# Reading a nanobody interface, one side chain at a time

Our target was a YpoC-like domain-containing protein from Bacillaceae. Its site consisted mostly of loops, with a pair of aromatic residues supplied by a helix.

The target sequence: MKEMTLSIPLQLKDPFFFPDLKVRVDTSHIIPYEPFFAYEILYFNEESPGSLPWVDHEYFINNILKSWREGEECLKTLFNKRSKDTLPLMKKSIAQAYMLLYWSNSMPVILNSDITPIDSLSIKPVNAGERMSFIRINPTLFHSFVQLSQLFVEQHKQYAKSLALKRAREN

The starting binder, a nanobody: QLQLVESGGGLVQAGGSLRLSCTASGSTFLMGWFRQGPGKEREFVAYIFWSGGNTYYADSVKGRFTISRDNAKNTLYLQMNSLKSEDTAVYYCAAQPTRNLKELVWGKGTRVTVSS

This is the structural model for those sequences.
């Protein structure tokens, strides 16, 4: 196991995900939500994360969508039971939504809206910035979970359309 | 707009060596090589962080290929040794000019053919 302590880069400065200025990253086994945005943290610190999810994005996006579907089912159960323990899985799911949004645009995740706001992305759901902001402010509301689920469906459709168009132009 | 110009491709015998070059018209954050073989999808080969020089290699080339750069000449290199027929491809130089860019900038490519 190789761990590094790295500074949170300006692109990822966000108290919702990172209350501290530094984070530990396991470089021998990178998990994109342990810590949140582990690939981006390494990348922006000029440490090799190996494969870059925003360059070779089909594999990584497919894995994120699979993980989200599992988390979505768990969240349905938790919200149905009115559980107080929805926040950790909602945070993970929100991080995965950022990964889907930015990686499908061939970009690393950038949480700092002064640098690359969601609404500047080429493919995105309608009003994605405003919808994500509401979800982040209200992460334990059932309505936020519903909106998050809709964002995943909408972005996945946009991503699939974008791939088909790129293949058509290359042929 | 950043421009990338590859050179050094050609015909080489299996087991041989070849060195590719890519000159960038401006500064970069990350540079690398991709390749596209006949009837295959484009695949990653290697990258290097421009300032600090940290590298990463695809498993299929690790130990045989060496990526390097000359900051003064603004030039990226790929030293390819122990070449195999499977290495036959068009090799593309690619760059992320800044940490915050949307997409990679691509060169036009240089063809490498490995004969048996």
């Amino acid at each position: 196991m190789k761990e590094m302590t790295l500074s949170i880069p300006l692109q990822l400065k966000d108290p919702f995900f990172f209350p501290d200025l530094k984070v530990r990253v396991d470089t021998s086994h990178i998990i994109p939500y342990e810590p949140f945005f582990a690939y981006e943290i390494l990348y922006f610190n000029e440490e090799s994360p190996g494969s870059l999810p925003w360059v070779d994005h089909e594999y990584f996006i497919n894995n994120i969508l699979k993980s989200w579907r599992e988390g979505e089912e768990c969240l349905k159960t938790l919200f149905n039971k009115r559980s107080k323990d929805t926040l950790p899985l909602m945070k993970k799911s929100i991080a995965q939504a950022y990964m889907l949004l930015y990686w499908s645009n061939s970009m690393p995740v950038i949480l700092n809206s002064d640098i690359t706001p969601i609404d500047s992305l080429s493919i995105k759901p309608v009003n994605a910035g405003e919808r994500m902001s509401f979800i982040r402010i209200n992460p334990t509301l059932f309505h936020s979970f519903v909106q998050l689920s809709q964002l995943f469906v909408e972005q996945h459709k946009q991503y699939a359309k974008s791939l088909a168009l790129k293949r058509a132009r290359e042929n | 707009q950043l421009q990338l110009v590859e050179s050094g491709g050609g015909l080489v015998q299996a087991g041989g060596s070849l060195r590719l070059s890519c000159t960038a018209s401006g500064s970069t954050f990350l540079m690398g090589w991709f390749r596209q073989g006949p009837g295959k999808e484009r695949e990653f080969v290697a990258y290097i962080f421009w300032s600090g020089g940290n590298t990463y290699y695809a498993d299929s080339v690790k130990g045989r290929f060496t990526i390097s750069r000359d900051n003064a000449k603004n030039t990226l290199y790929l030293q390819m040794n122990s070449l195999k027929s499977e290495d036959t491809a068009v090799y593309y130089c690619a760059a992320q000019p800044t940490r915050n860019l949307k997409e990679l900038v691509w060169g036009k490519g240089t063809r490498v053919t490995v004969s048996s």

All structures here were modeled, so please take every effect on binding as a prediction, not a measurement. Numbering ran sequentially along each chain, without an antibody scheme. Each variant was built on and compared with the best design so far, which I'll call the reference.

## The patch at target M107

We began with K to P at position 102, and computed binding went up. The lysine had rested against target M107; proline kept that contact and also reached target P108. A compact, uncharged ring plausibly suited this nonpolar patch better. This variant became the reference.

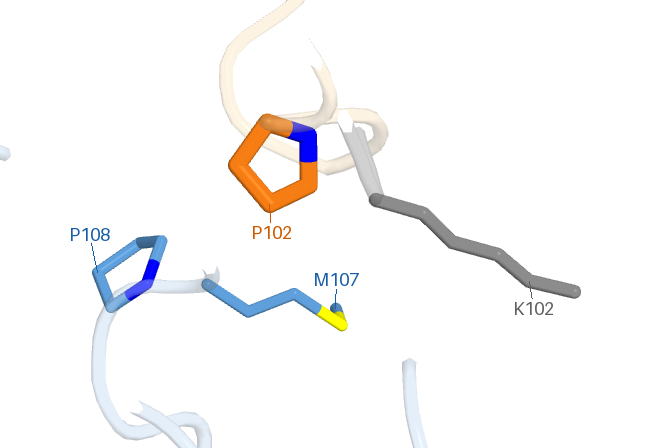
K to P at position 102 near target M107 and P108, with the old binder laid onto the new pose, the old side chain gray, the new one orange and target residues blue. Each close-up shows one of several predicted models, with close polar atoms joined by dashes; only those that persist from model to model count as bonds in the text.

## Target Y43 and the loop beyond it

Next came Y to H at position 47 with F to H at position 49, a variant expected to be a far weaker binder. Binder Y47 had hydrogen-bonded to target S48 and the backbone of G50, while binder F49 lay against target Y43, E46, E47 and S48. The smaller, more polar histidines perhaps covered this stretch poorly, but the variant could not be placed reliably on the target.

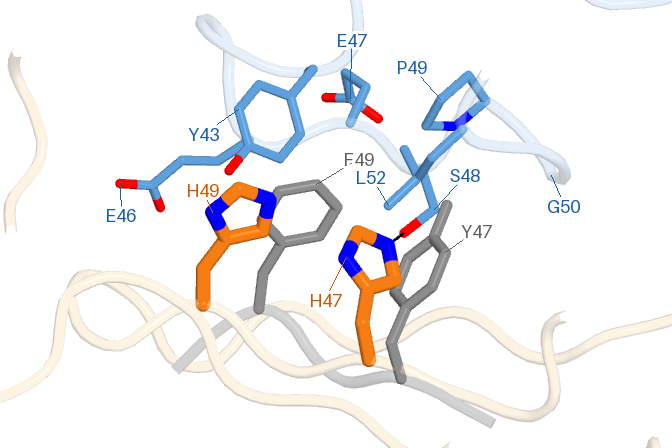
Y to H at position 47 and F to H at position 49, with target Y43, E46 to G50, and L52.

Pairing L to F at position 30 with Q to Y at position 96 was expected to reduce affinity. Binder F30 pressed on target Y43 and L52, which leucine had only grazed, and position 96 moved its hydrogen bond from target Y43 to W54. Elsewhere, binder S51 gained hydrogen bonds to target E46, but binder G52 lost one, and binder F49 lost touch with target E47 and S48. The added bulk may have shifted the fit.

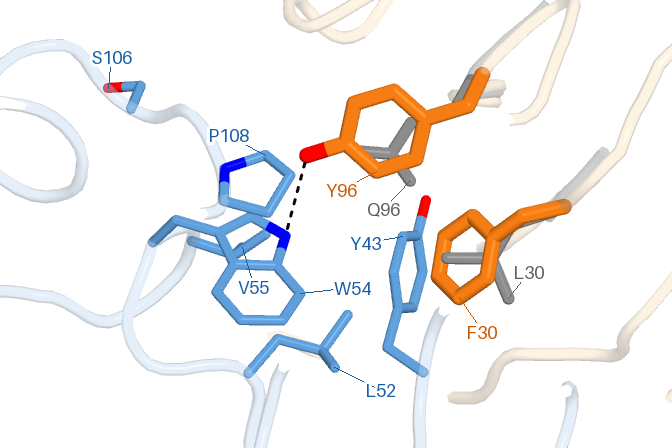
L to F at position 30 and Q to Y at position 96, near target Y43, L52, W54 and V55.

With F to K at position 49 and S to R at position 51, computed binding fell sharply. The phenyl ring that had covered target Y43 and the adjoining loop was gone, as was a serine that merely brushed target E46. Positive charges might look attractive beside two glutamates, yet no dependable arrangement of the complex emerged.

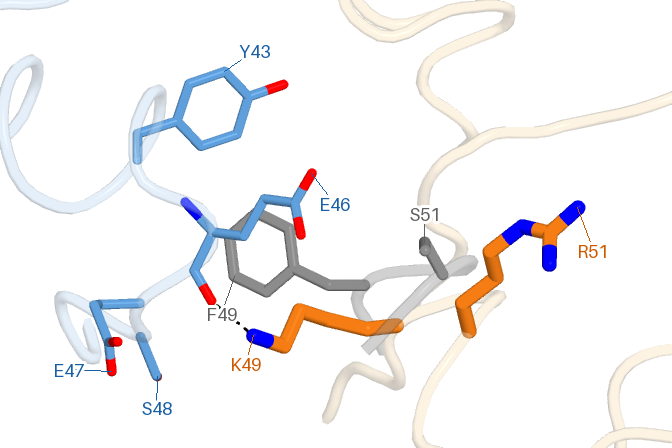
F to K at position 49 and S to R at position 51, beside target Y43 and E46 to S48.

## Around target Q11, Y43 and F44

Swapping N to D at position 100 left computed binding essentially level. Aspartate preserved the hydrogen bond to target Q11 but gave up the contact with I115. Meanwhile, binder L30 and R99 picked up contacts with target Y43 and Q11, respectively, possibly compensating. The reference kept its asparagine.

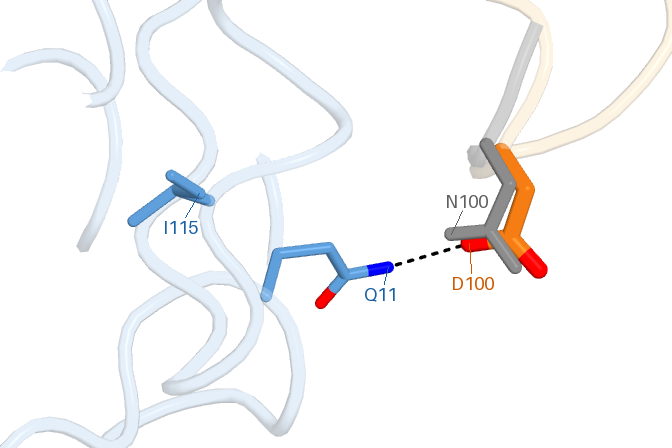
N to D at position 100, with target Q11 and I115.

F to W at position 29, together with N to L at position 54, was predicted to destabilize the complex severely. Binder F29 had leaned on target Y43 and E46, and binder N54 had hydrogen-bonded to that glutamate's backbone. Tryptophan needs more room, and leucine's side chain cannot make such a bond. Without a trustworthy structure or separate swaps, I couldn't apportion the blame.

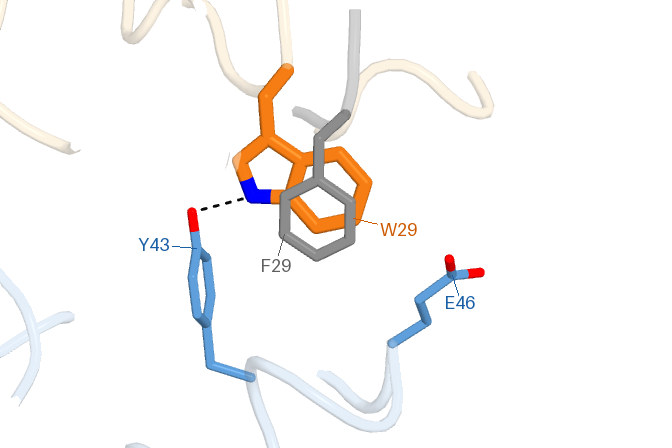
F to W at position 29, next to target Y43 and E46.

What about R to A at position 99 with N to L at position 100? Predicted affinity hardly moved, and the reference stood. Alanine still touched target F44, though arginine's hydrogen bond to that backbone and its salt bridge to target E46 disappeared. Leucine sat against target Q11 and I115 without hydrogen bonding. Those polar links apparently offered little net benefit, perhaps because water competed for them.

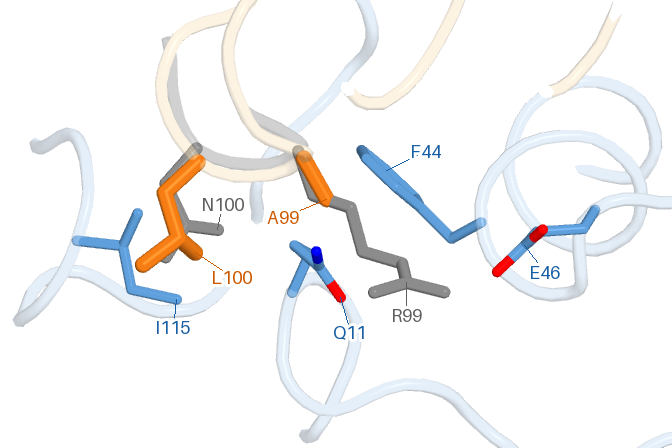
R to A at position 99 and N to L at position 100, among target Q11, F44, E46 and I115.

Then Q to Y at position 96 was tried alone, and it was expected to enhance affinity greatly. Glutamine had hydrogen-bonded to target Y43. Tyrosine stayed against that ring, reached target V55 and hydrogen-bonded to target W54, plausibly filling a largely nonpolar space better. Binder F49 lost its contact with target S48, but the variant still became the reference.

Now recall the earlier pair, which differed from this variant only by L to F at position 30. That comparison marked F30 as the liability, at least alongside Y96.

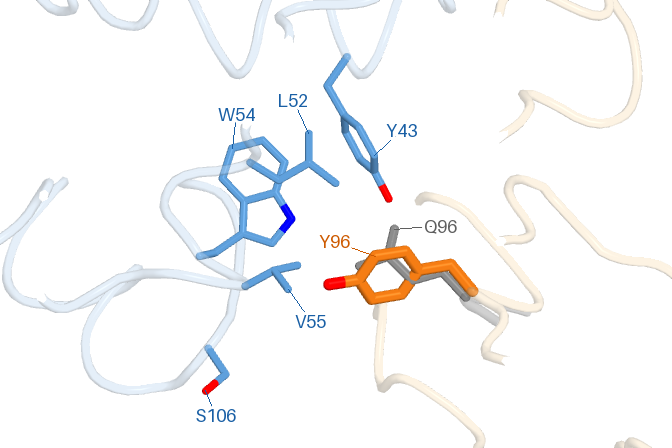
Q to Y at position 96, with target Y43, L52, W54, V55 and S106.

G to N at position 52 plus R to P at position 99 was predicted to stabilize the complex. Where glycine had scarcely met target E46, asparagine hydrogen-bonded to its backbone, and binder S51 also gained a bond to that residue. Proline stayed against target F44 without the salt bridge, while binder L30 and Y96 slipped off target Y43. The new bonds or a stiffer binder loop could have been responsible; neither swap was tested alone. Both went into the reference.

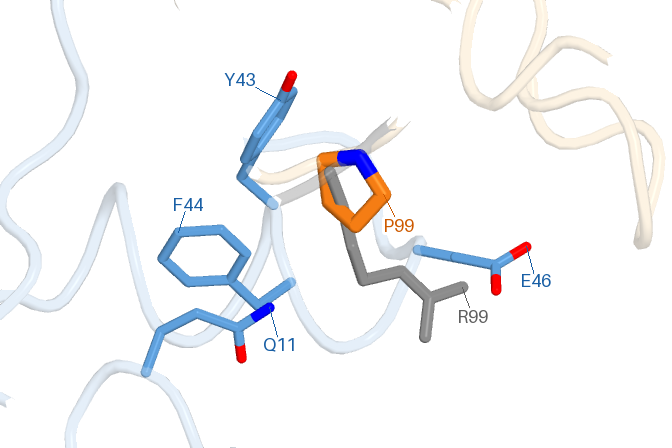
R to P at position 99, near target Q11, Y43, F44 and E46.

## The acidic stretch at target E46 and E47

On its own, F to R at position 49 sent computed binding steeply down. Phenylalanine had lain across target Y43, E46 and E47, and the arginine variant found no convincing position on the target. My reading was that this surface, despite its charge, favored a flat nonpolar partner.

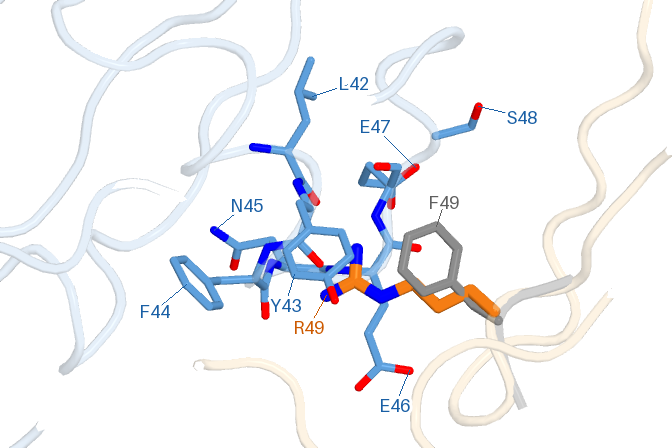
F to R at position 49, with the variant overlaid on the earlier design's pose beside target L42 to S48.

Combining F to K at position 49 with Y to L at position 96 was expected to hurt badly. This removed both the ring facing the target's acidic stretch and the one resting on target V55. The model was too uncertain to show new contacts, although the result matched the other replacements of binder F49.

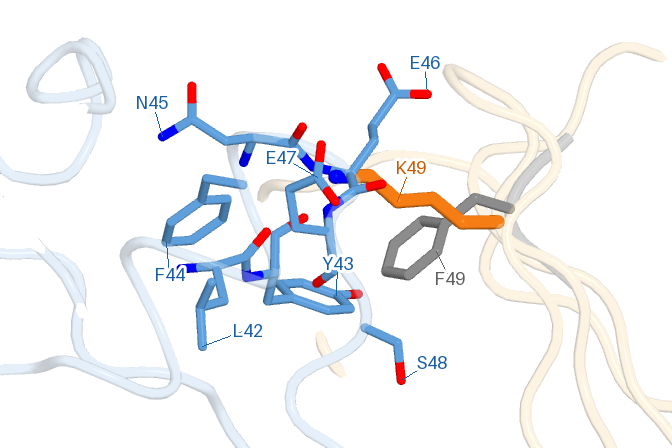
F to K at position 49, with the variant superimposed on the earlier design's pose near target L42 to S48.

F to H at position 49 and S to D at position 51 gave what was expected to be a much weaker binder. Serine had hydrogen-bonded to target E46, which aspartate might repel, and histidine may have been a poor substitute for phenylalanine against target Y43. Both ideas remained inferences, since the binding geometry was unresolved.

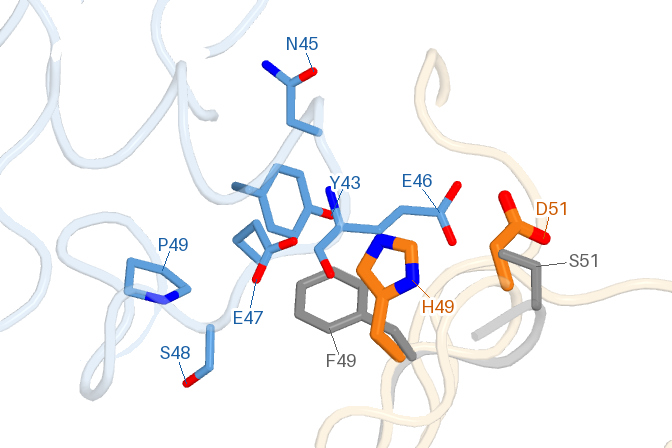
F to H at position 49 and S to D at position 51, laid onto the earlier design's pose by target Y43 and N45 to P49.

## The loop around target G50

Changing Y to I at position 56 was predicted to destabilize the complex substantially. Tyrosine had sat on target G50; isoleucine touched S48 and P49 as well, and the backbone of binder T55 gained a hydrogen bond to target S48. However, binder Y47 lost its hydrogen bonds to target S48 and G50, along with its packing on G50. Disturbing that neighbor may have outweighed the gains.

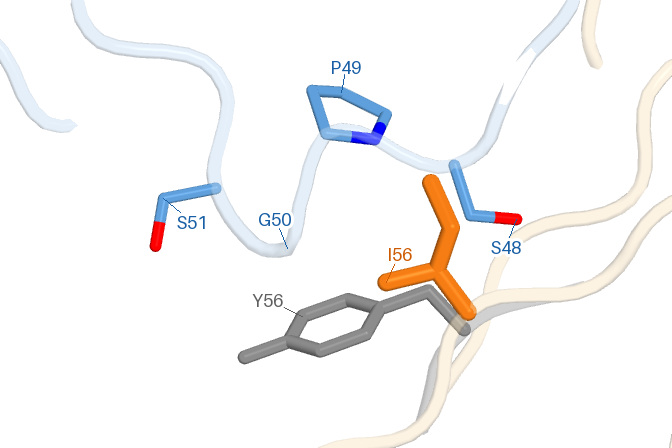
Y to I at position 56, facing target S48, P49, G50 and S51.

For Y to R at position 56, computed binding also dropped a long way. Arginine still met target G50, and binder Y96 even gained a hydrogen bond to target W54, so the contacts did not explain the loss. Both swaps at this position were consistent with a preference for an aromatic ring over the glycine's exposed backbone.

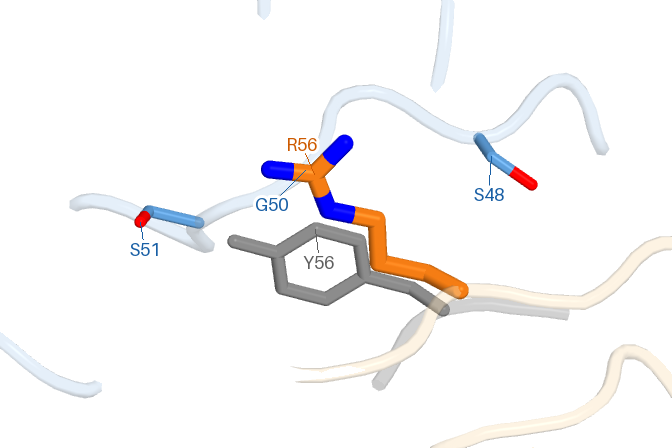
Y to R at position 56, alongside target S48, G50 and S51.

Y to W at position 47 with S to K at position 51 was expected to reduce affinity heavily. Tryptophan retained the contact with target L52 but lost tyrosine's hydrogen bonds to target S48 and G50. Lysine only skimmed target E46, where serine had bonded. Binder L30 and Y96 regained contact with target Y43, and Y96 bonded to target W54, apparently without making up the difference.

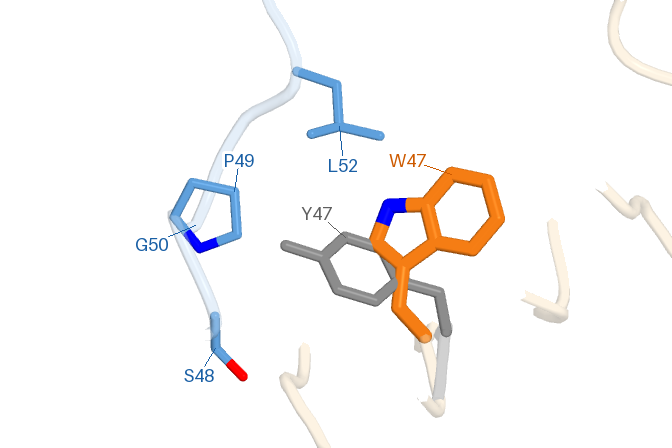
Y to W at position 47, with target S48, P49, G50 and L52.

## The whole interface

The best design overall carried K to P at position 102, Q to Y at position 96, G to N at position 52 and R to P at position 99. Its interface was modeled with confidence, and it was expected to be a far stronger binder than the start.

Its sequence: QLQLVESGGGLVQAGGSLRLSCTASGSTFLMGWFRQGPGKEREFVAYIFWSNGNTYYADSVKGRFTISRDNAKNTLYLQMNSLKSEDTAVYYCAAYPTPNLPELVWGKGTRVTVSS

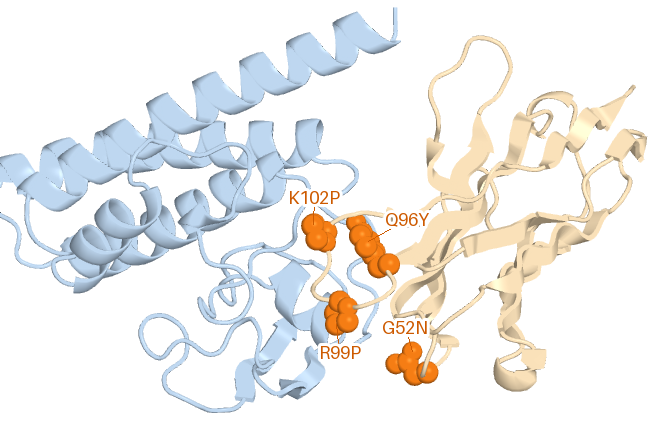
The final complex, with the target pale blue, the binder pale orange and side chains that differ from the start as orange spheres.

So what did this target want? The predictions favored binder aromatics along its loop: F49 against target Y43 and the glutamates, Y56 over target G50 and, judging from paired swaps, Y47 with its hydrogen bonds. They also favored tyrosine at position 96 near target V55, and proline at position 102 against target M107.

Around target E46, the preferred design used small hydrogen-bonding side chains at binder positions 51, 52 and 54, plus the ring of binder F29, though none was tested in isolation. Positions 99 and 100 were more forgiving, and the salt bridge appeared dispensable.

The predictions argued against replacing binder F49 or Y56, placing phenylalanine at position 30 alongside Y96, and trading close packing for positive charge simply because the target looked acidic.